# Editing a nanobody against MraZ

The surface this nanobody covers on MraZ, a transcriptional regulator from Betaproteobacteria, is made of two helical stretches, a little strand and neighbouring loops. It is largely polar and rich in acidic side chains, with leucine and alanine adding some nonpolar ground.

Target sequence: MIGGVSILSLDSKGRLAIPAKHRETLLSAFGHKLVVTLESQDHLLLYPEPNWRPVEARLLALPTGNPTLKRYQRLVLGHAETLEMDSAGRVLLPARLRELTALDKDVALVGMGNRFELWNAEEWDSQTADALAIDQADLAQHLGDFTL

Starting nanobody: QVQLQESGGGLVQAGGSLRLSCAASGHTILIRAMGWFRQAPGKEREFVGAIKWSSGTTSYADSVKDRFTISRDNAKNTVYLEMNNLKPEDTAVYYCAASLKVGRLYSGPDEYHYWGQGTQVTVSS

A model of the two together, with the target as the first chain:
């Protein structure tokens, strides 16, 4: 299970050093390949390659006659790129994907179970502030019976 | 480059309502926030409110809070300013602006990179 938040810096070439705790999990369970893409301007998605394959299959199965779904498919599949960790545990993020999500120097690597999200760190702070401000009554209405 | 076009301005009686639109075109994928500003004759440009492009989170100046609402139509790359319970002091040229900066919603005009030409709103007694 991929979890936790790490605040990191990209190097001048746009490489992300995967934290040691995640490198051990990735290499032992998933291998050295990751797939990067996006579904919005807010953050990149970064999957261990084995976790990407079922997602890719579901994306390919979307109804091709629906133009909204085709645009979504084009966004997510069209930008998907396989990355390999180097011997220092770094991956090179594609320049276009960094531009689209405003990744520059400081980034937040966020574990989301089967994948990471990679955010501009200032944007992540803004998202965290928004989440902490959620109206508790409104949240309870959406959660139903769920509790931590 | 980003182009912004406001519309919907006009003359309205005090207590009335008006809805402004701002359509964005060009390289809109880089926009992070949209803001509304206004400028009355002889005064400096004043922040009205802003909306985060992706999340829809809004922020408003105190003078318009509870009367004005900003929203976005994602399909049309358009933001709206819905103005209710208008007062004569709301009379101004209203400008739409776009920011490329990440993070919080900014109220300073220096934080906005693209501007519309403005639309006149006149509130009569």
């Amino acid at each position: 299970m991929i979890g936790g938040v790490s605040i990191l810096s990209l190097d001048s070439k746009g490489r992300l050093a995967i934290p040691a705790k995640h490198r051990e999990t990735l290499l032992s369970a998933f291998g050295h390949k990751l797939v990067v893409t996006l579904e919005s301007q807010d953050h990149l998605l970064l999957y261990p390659e084995p976790n990407w394959r079922p997602v890719e299959a579901r994306l390919l199965a979307l109804p091709t006659g629906n133009p909204t779904l085709k645009r979504y498919q084009r966004l997510v599949l069209g930008h998907a790129e396989t990355l390999e960790m180097d011997s220092a545990g770094r991956v090179l993020l594609p320049a276009r994907l960094r531009e689209l999500t405003a990744l520059d120097k400081d980034v937040a690597l966020v574990g989301m179970g089967n994948r990471f999200e990679l955010w501009n760190a200032e944007e992540w702070d803004s998202q965290t502030a928004d989440a902490l401000a959620i109206d508790q009554a409104d949240l309870a209405q959406h959660l139903g019976d769920f509790t931590l | 480059q980003v182009q912004l076009q406001e519309s919907g301005g006009g003359l309205v009686q005090a207590g009335g309502s008006l809805r402004l639109s701002c359509a964005a075109s060009g390289h809109t994928i880089l926009i992070r926030a949209m803001g509304w500003f206004r400028q009355a004759p002889g005064k400096e440009r004043e922040f009205v409110g802003a909306i985060k492009w992706s999340s829809g989170t809004t922020s408003y100046a105190d003078s318009v809070k509870d009367r004005f609402t900003i929203s976005r139509d994602n399909a049309k790359n358009t933001v709206y300013l819905e103005m209710n319970n208008l007062k004569p002091e709301d009379t101004a040229v209203y400008y739409c602006a776009a920011s490329l900066k990440v993070g919080r919603l900014y109220s300073g005009p220096d934080e906005y990179h693209y501007w519309g030409q403005g639309t006149q709103v006149t509130v009569s007694s």

Numbering runs sequentially along each chain, without an antibody numbering scheme. All structures and binding outcomes here are computed, and none comes from an assay.

At the start, the binder's CDR1 loop gathers around the target's Gln41. Binder Ile29 and Ile31 hydrogen bond to it through their backbones, while Arg32 lies against it and bonds to the target backbone at Gln41 and Leu100. In CDR2, Lys52 forms a salt bridge with target Glu123, Ser54 bonds to target Asp42, and Thr57 to target Asp130. In CDR3, Val102 rests on target Asn120, and the Gly103 backbone bonds to target Glu123.

Each step edits the binder and is compared with the incumbent, the best design so far.

## Step 1: L30N and V102P

With L30N in CDR1 and V102P in CDR3, the nanobody is predicted to bind more tightly. Leu30 only grazes the target's Gln41 and Glu99, and Asn30 grazes just Glu99. Pro102 keeps valine's contact with target Asn120 and adds one with target Ala102. Proline's ring restricts the backbone and may hold the loop in a useful shape, though the edits are not tested separately. Both carry forward.

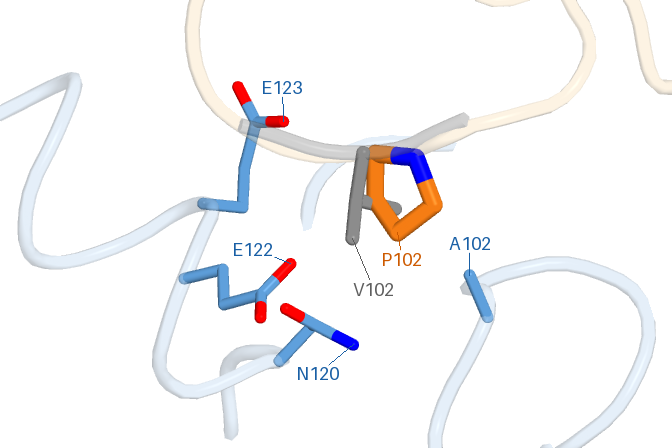
V102P near target Ala102, Asn120, Glu122 and Glu123, with the old side chain gray, the new one orange and the target's residues blue. In every panel, a dashed line is a polar contact in that particular model; some don't hold up in repeat predictions, and the text doesn't count them.

## Step 2: S54M, P102D and Y106M

The combination of S54M, P102D and Y106M comes out far behind in the prediction. The variant has no reliable docked position, so only the old contacts offer clues. Methionine cannot reproduce Ser54's hydrogen bond to target Asp42, and Asp102 would bring a negative charge near the target's Glu122 and Glu123. Tyr106 has just a glancing contact with Glu122 to lose. The incumbent stays.

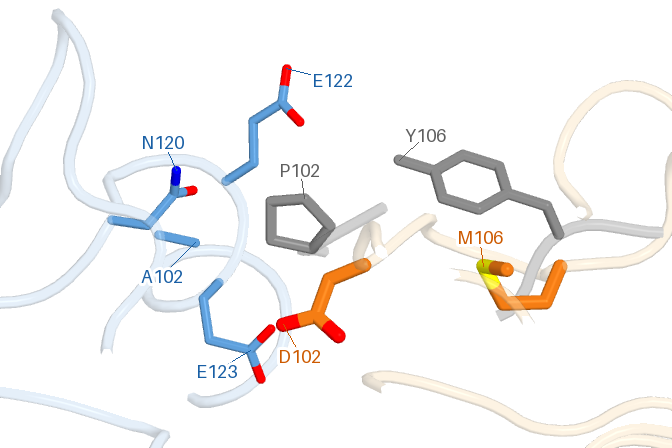
P102D and Y106M, laid onto the earlier design's pose, near target Ala102, Asn120, Glu122 and Glu123.

## Step 3: W53F and T57E

Two CDR2 edits, W53F and T57E, give a design predicted to bind more weakly. Either aromatic ring at 53 merely brushes target Gln41. At 57, threonine's hydrogen bond to target Asp130 gives way to a glutamate close to that same acid, making repulsion a likely cost. Binder Ser54 also loses its hold on target Gln41 and Asp42. Neither edit is kept.

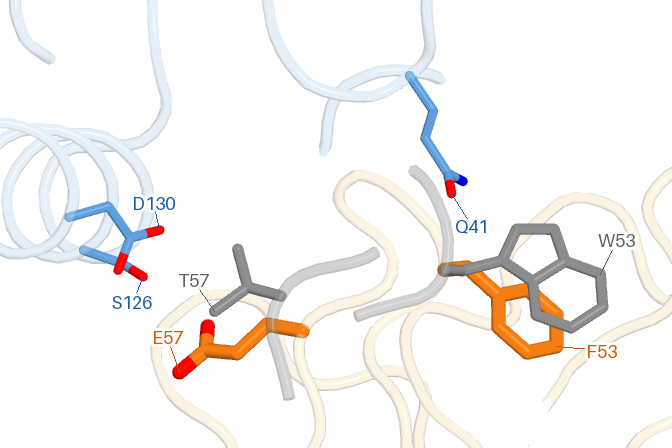
T57E and W53F with target Gln41, Ser126 and Asp130.

## Step 4: I29V, N30Y and P102V

Together, I29V, N30Y and P102V come out about level in the prediction. Val29 preserves isoleucine's contacts with target Gln41 and Leu100. Tyr30 reaches further than asparagine and hydrogen bonds to target Arg96 and Glu99. Val102 keeps target Asn120 but trades target Ala102 for Glu122. A gain at 30 may be cancelling a loss elsewhere, and the incumbent is unchanged.

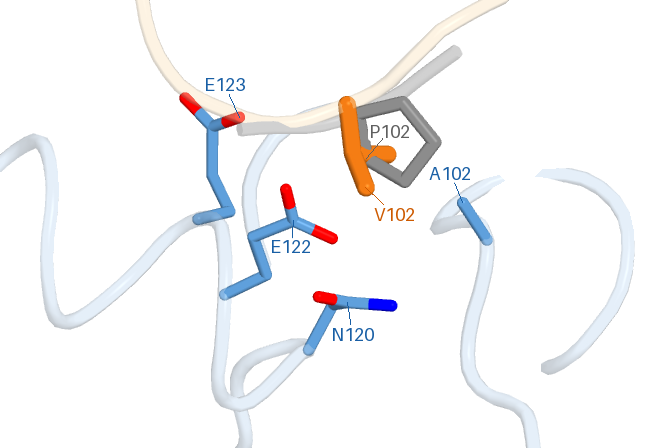
P102V beside target Ala102, Asn120, Glu122 and Glu123.

## Step 5: S55T and Y106R

Pairing S55T with Y106R puts the design ahead in the prediction. Arg106 forms a salt bridge with target Glu122, which tyrosine only skims. Thr55 lightly touches target Gln127, where serine has no lasting contact, and binder Ser54 no longer rests against target Gln41. A positive charge suits this acidic patch, but either edit could supply the gain. Both join the incumbent.

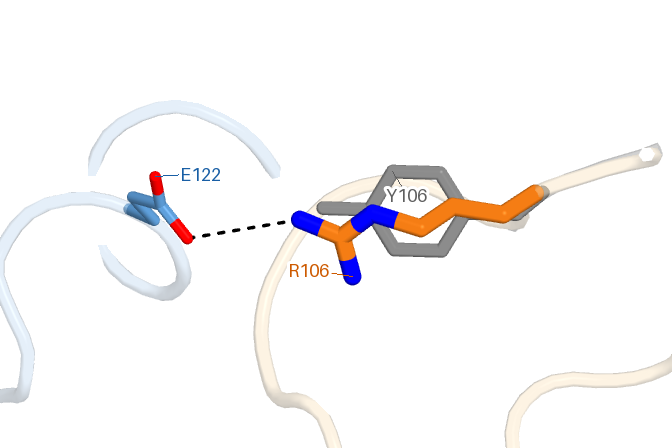
Y106R next to target Glu122.

## Step 6: N30L and R106Y

Reverting two positions with N30L and R106Y leaves predicted binding essentially unchanged. Tyr106 gives up the salt bridge to target Glu122, while Leu30 settles against target Glu99 and Leu100 more fully than asparagine does. Elsewhere, binder Arg32 and Ser54 gain contact with target Thr101 and Gln41 respectively, and Thr57 loses its bond to target Asp130. Either the changes balance or the salt bridge is worth little. The incumbent keeps Asn30 and Arg106.

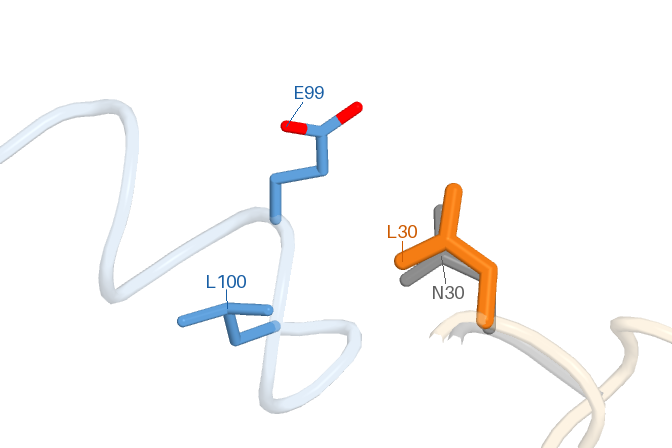
N30L beside target Glu99 and Leu100.

## Step 7: T57V and S99D

The variant carrying T57V and S99D is predicted to bind more tightly. Valine has threonine's shape with a methyl in place of the hydroxyl, so it lies against target Asp130 without hydrogen bonding. Binder position 99, in CDR3, has no persistent target contact as serine or aspartate, and Arg106 loses its salt bridge to target Glu122. The contacts do not explain the gain, although they suggest both lost interactions are dispensable. Both edits are kept.

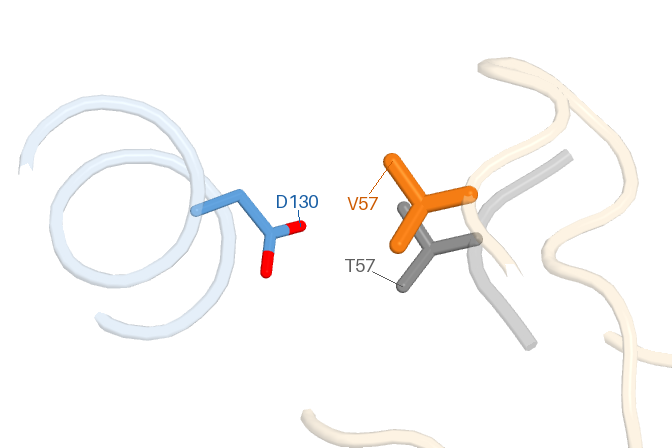
T57V beside target Asp130.

## Step 8: R32D and G103R

With R32D and G103R, the design falls far behind in the prediction. No dependable complex emerges. Aspartate is short, oppositely charged and unable to donate the hydrogen bonds that Arg32 makes to the target backbone at Gln41 and Leu100. Gly103 approaches target Glu123 with its own backbone, and a long side chain may not fit there. Either edit could be responsible, and both are dropped.

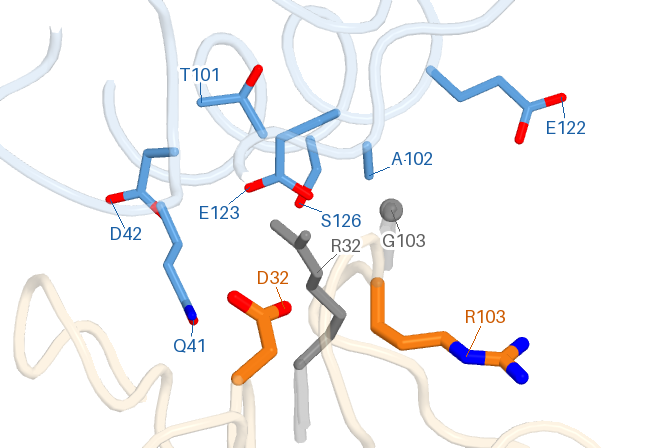
R32D and G103R among target Gln41, Asp42, Thr101, Ala102, Glu122, Glu123 and Ser126.

## Step 9: S54D and V57A

Introducing S54D and V57A makes predicted binding much weaker. The variant cannot be placed on the target with any certainty. Ser54 hydrogen bonds to target Asp42, so an aspartate here would probably face a like charge. Alanine at 57 also offers less surface to target Asp130 than valine does. The incumbent stands.

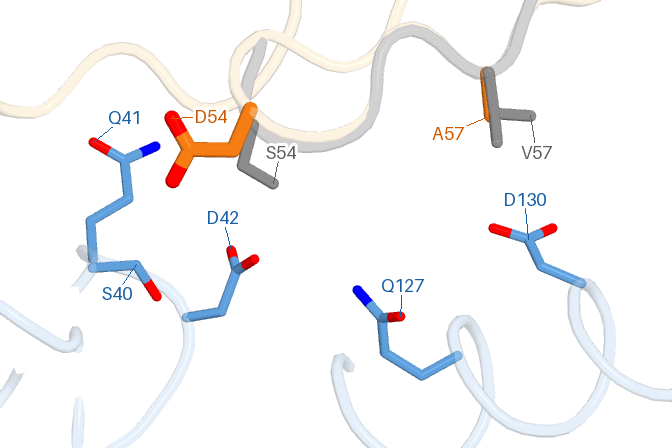
S54D and V57A with target Ser40, Gln41, Asp42, Gln127 and Asp130.

## Step 10: N30Y, S107T and G108K

The trio N30Y, S107T and G108K comes out ahead in the prediction. Asn30 has no stable target contact in the incumbent, whereas Tyr30 lies against target Glu99 and hydrogen bonds to both it and target Arg96. Tyrosine suits such a pair because its hydroxyl can donate and accept.

CDR3 positions 107 and 108 make no sustained contact before or after. Tyr30 is thus the most visible explanation, though the other edits could affect loop shape or overall charge. All three carry forward.

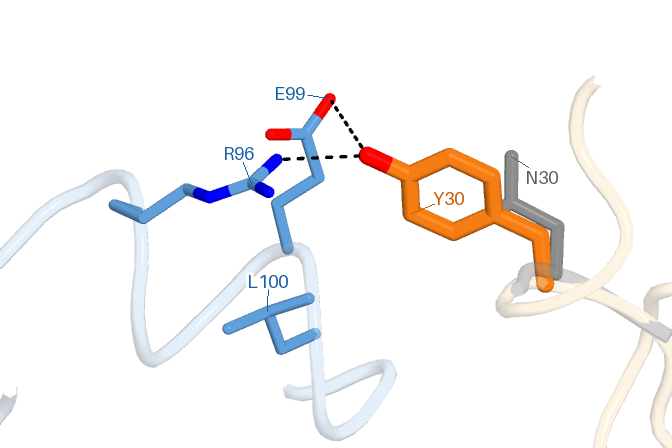
N30Y with target Arg96, Glu99 and Leu100.

## Step 11: R32G and P102F

Combining R32G with P102F yields a design predicted to bind far more weakly. Its position on the target is unresolved. Glycine removes the side chain that bonds to the target backbone at Gln41 and Leu100. Phenylalanine replaces a compact, rigid proline with a large ring that may crowd target Ala102 and Asn120. Neither edit is retained.

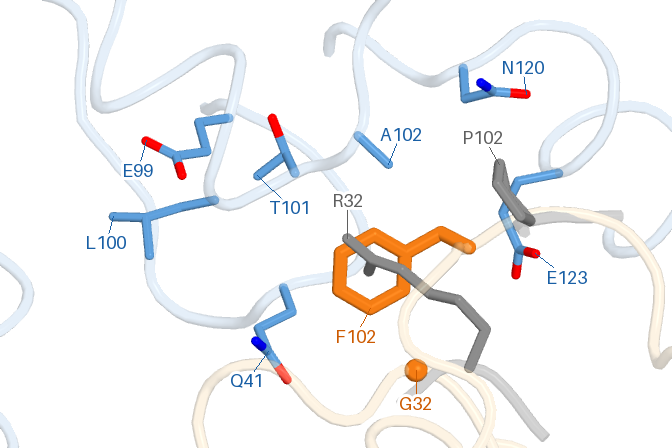
P102F and R32G amid target Gln41, Glu99, Leu100, Thr101, Ala102, Asn120 and Glu123.

## Step 12: T55G and G103R

T55G and G103R together land well behind in the prediction, by a large margin. There is no trustworthy bound structure. Thr55 has only faint contacts with target Asp42 and Gln127, though glycine could loosen CDR2. G103R repeats from step 8, this time with Arg32 intact. That strengthens the suspicion that arginine disturbs the backbone approach to target Glu123, despite its complementary charge. The incumbent remains.

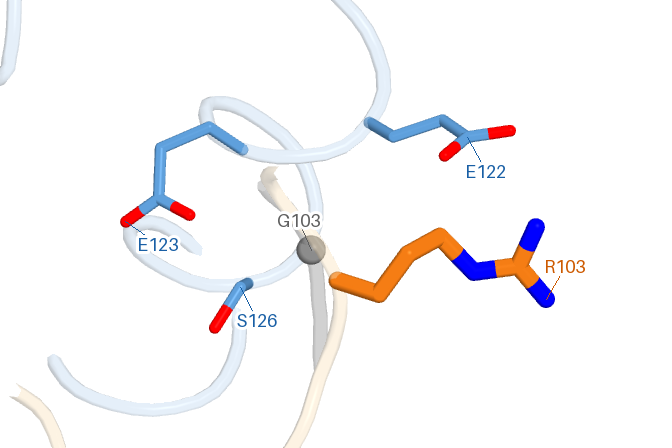
G103R near target Glu122, Glu123 and Ser126.

## Step 13: T55S, P102V and K108E

After T55S, P102V and K108E, the nanobody is predicted to bind more weakly. Ser55 loses threonine's light contacts, and Val102 keeps target Asn120 while exchanging target Ala102 for Glu123. Glu108, like the lysine before it, has no steady partner, but it adds negative charge to a binder facing an acidic surface. A new salt bridge from binder Lys52 to target Asp130 is apparently not enough to compensate. The edits are discarded.

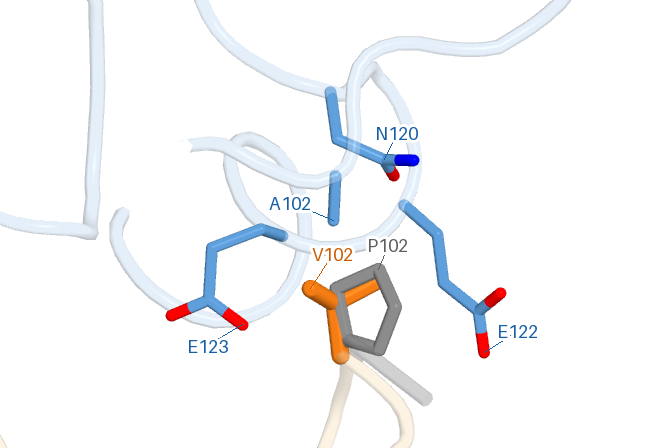
P102V with target Ala102, Asn120, Glu122 and Glu123.

## Step 14: Y30H and R104L

The pair Y30H and R104L trails far behind in the prediction. His30 still lies against target Glu99, but the shorter side chain loses the hydrogen bonds to it and to target Arg96. Binder Ile29 gains contact with target Leu100 while losing its backbone bond to target Gln41. In CDR3, Leu104 meets target Ser126 more fully than arginine does, at the price of a positive charge. The added packing seems a poor trade, and the incumbent holds.

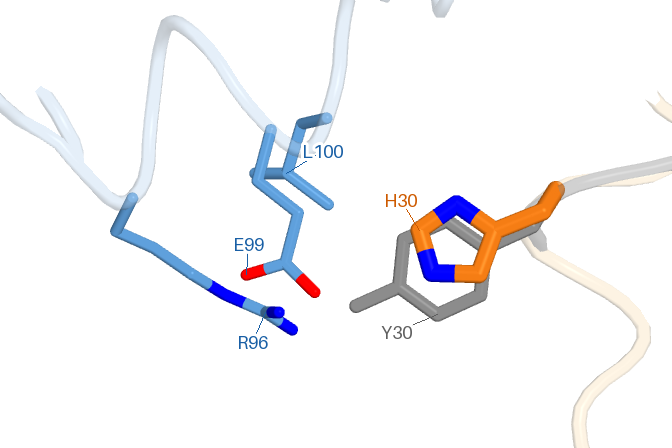
Y30H beside target Arg96, Glu99 and Leu100.

## Step 15: I29V, Y30L and P102V

Predicted binding is much weaker with I29V, Y30L and P102V. Val29 keeps the backbone bond to target Gln41, but Leu30 loses tyrosine's hold on target Arg96 and Glu99. Val102 again swaps target Ala102 for Glu123, and the binder's Gly103 backbone gains a bond to target Ser126.

In step 4, the same two valines accompany the arrival of tyrosine and the design draws level. The contrast points to Tyr30 as valuable, though the backgrounds differ. Nothing carries forward.

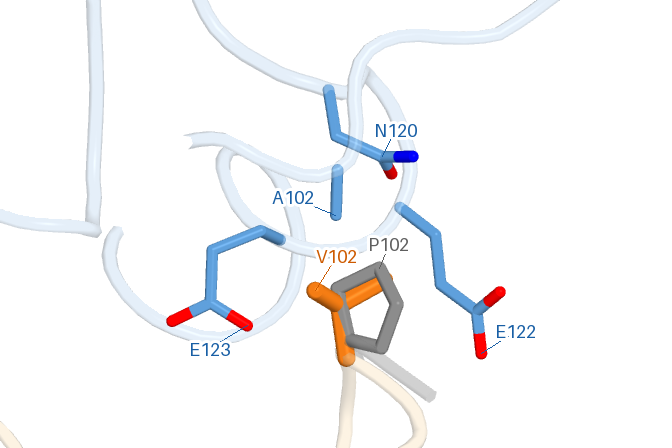
P102V among target Ala102, Asn120, Glu122 and Glu123.

## Step 16: R32K and S54A

With R32K and S54A, the design comes out a long way behind in the prediction. Lys32 still bonds to the target backbone at Gln41 and Leu100, but no longer lies against Gln41 as arginine does. Ala54 lacks serine's hydroxyl, and loses both the bond to target Asp42 and the contact with Gln41.

Binder Ile29 and Tyr30 gain contact with target Leu100, and Lys52 bridges to target Asp130. Even so, the grip around Gln41 and Asp42 appears to matter more. Both edits are set aside.

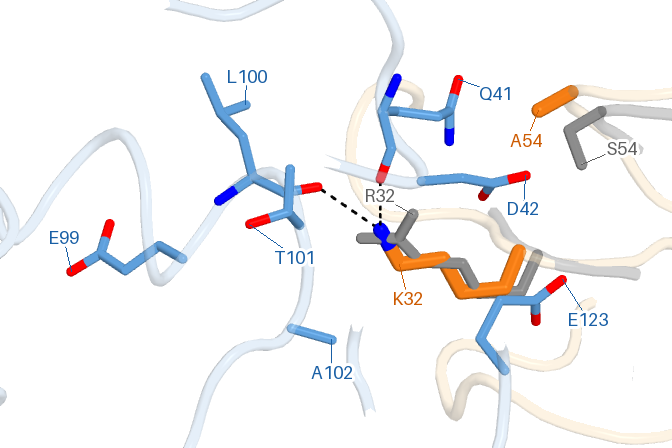
R32K and S54A with target Gln41, Asp42, Glu99, Leu100, Thr101, Ala102 and Glu123.

## Step 17: P102T, R104I and R106K

The CDR3 edits P102T, R104I and R106K are predicted to weaken binding greatly. The variant finds no convincing placement. Threonine gives up proline's rigidity beside target Ala102 and Asn120, and isoleucine removes a positive charge near target Ser126. Lysine keeps the charge at 106, where arginine only brushes target Glu122. The first two edits look the likelier causes, and the incumbent is retained.

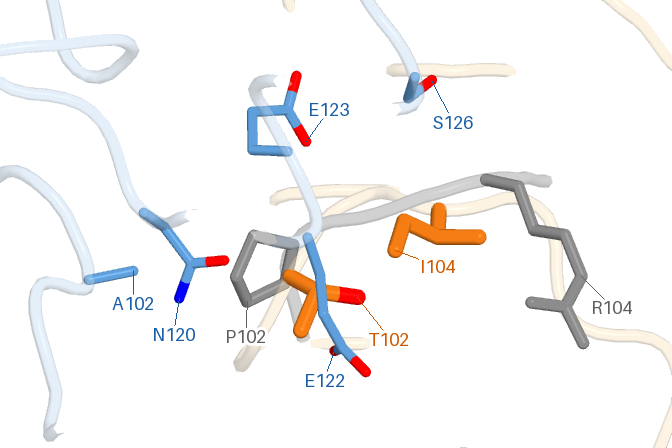
P102T and R104I near target Ala102, Asn120, Glu122, Glu123 and Ser126.

## The best design

The design from step 10 is the best overall. It is predicted to bind far more tightly than the start, with a confidently modelled interface. Its net edits are L30Y, S55T, T57V, S99D, V102P, Y106R, S107T and G108K.

Final nanobody: QVQLQESGGGLVQAGGSLRLSCAASGHTIYIRAMGWFRQAPGKEREFVGAIKWSTGVTSYADSVKDRFTISRDNAKNTVYLEMNNLKPEDTAVYYCAADLKPGRLRTKPDEYHYWGQGTQVTVSS

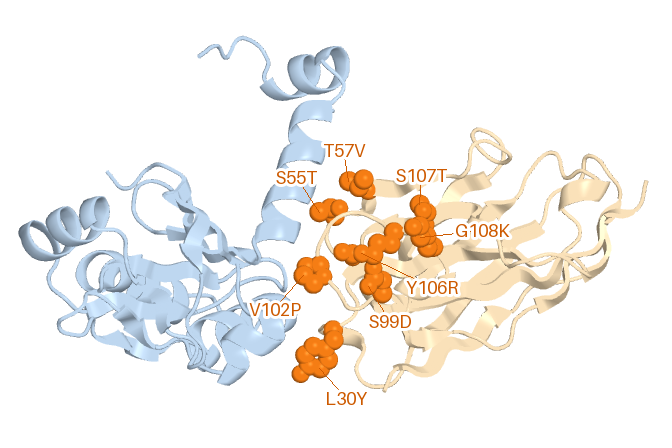
The whole final complex, with the target pale blue, the binder pale orange and side chains that differ from the start as orange spheres.

## What MraZ wants from a binder

The predictions favor a close hold around the target's Gln41 and Asp42. That means backbone hydrogen bonds from binder positions 29 and 31, arginine at 32 to combine backbone bonding with packing, and serine's small hydroxyl at 54. Beside these, tyrosine at 30 has the reach to engage target Arg96 and Glu99.

Across the rest of the site, they favor Lys52 bonded to target Glu123 and Ser126, a neutral valine at 57 against target Asp130, a compact proline at 102 against target Ala102 and Asn120, and glycine at 103 with its backbone close to Glu123. The salt bridge from position 106 appears optional.

Designs fare worse in the predictions when they put acids at binder positions 32, 54, 57 or 102, add bulk at 102 or 103, or exchange Arg104 for a hydrophobic residue. Every edit here comes with companions, so these preferences are inferences from combinations. Taken together, they favor keeping negative charge away from the target's acids and preserving well-placed hydrogen bonds around Gln41, Asp42, Arg96 and Glu99.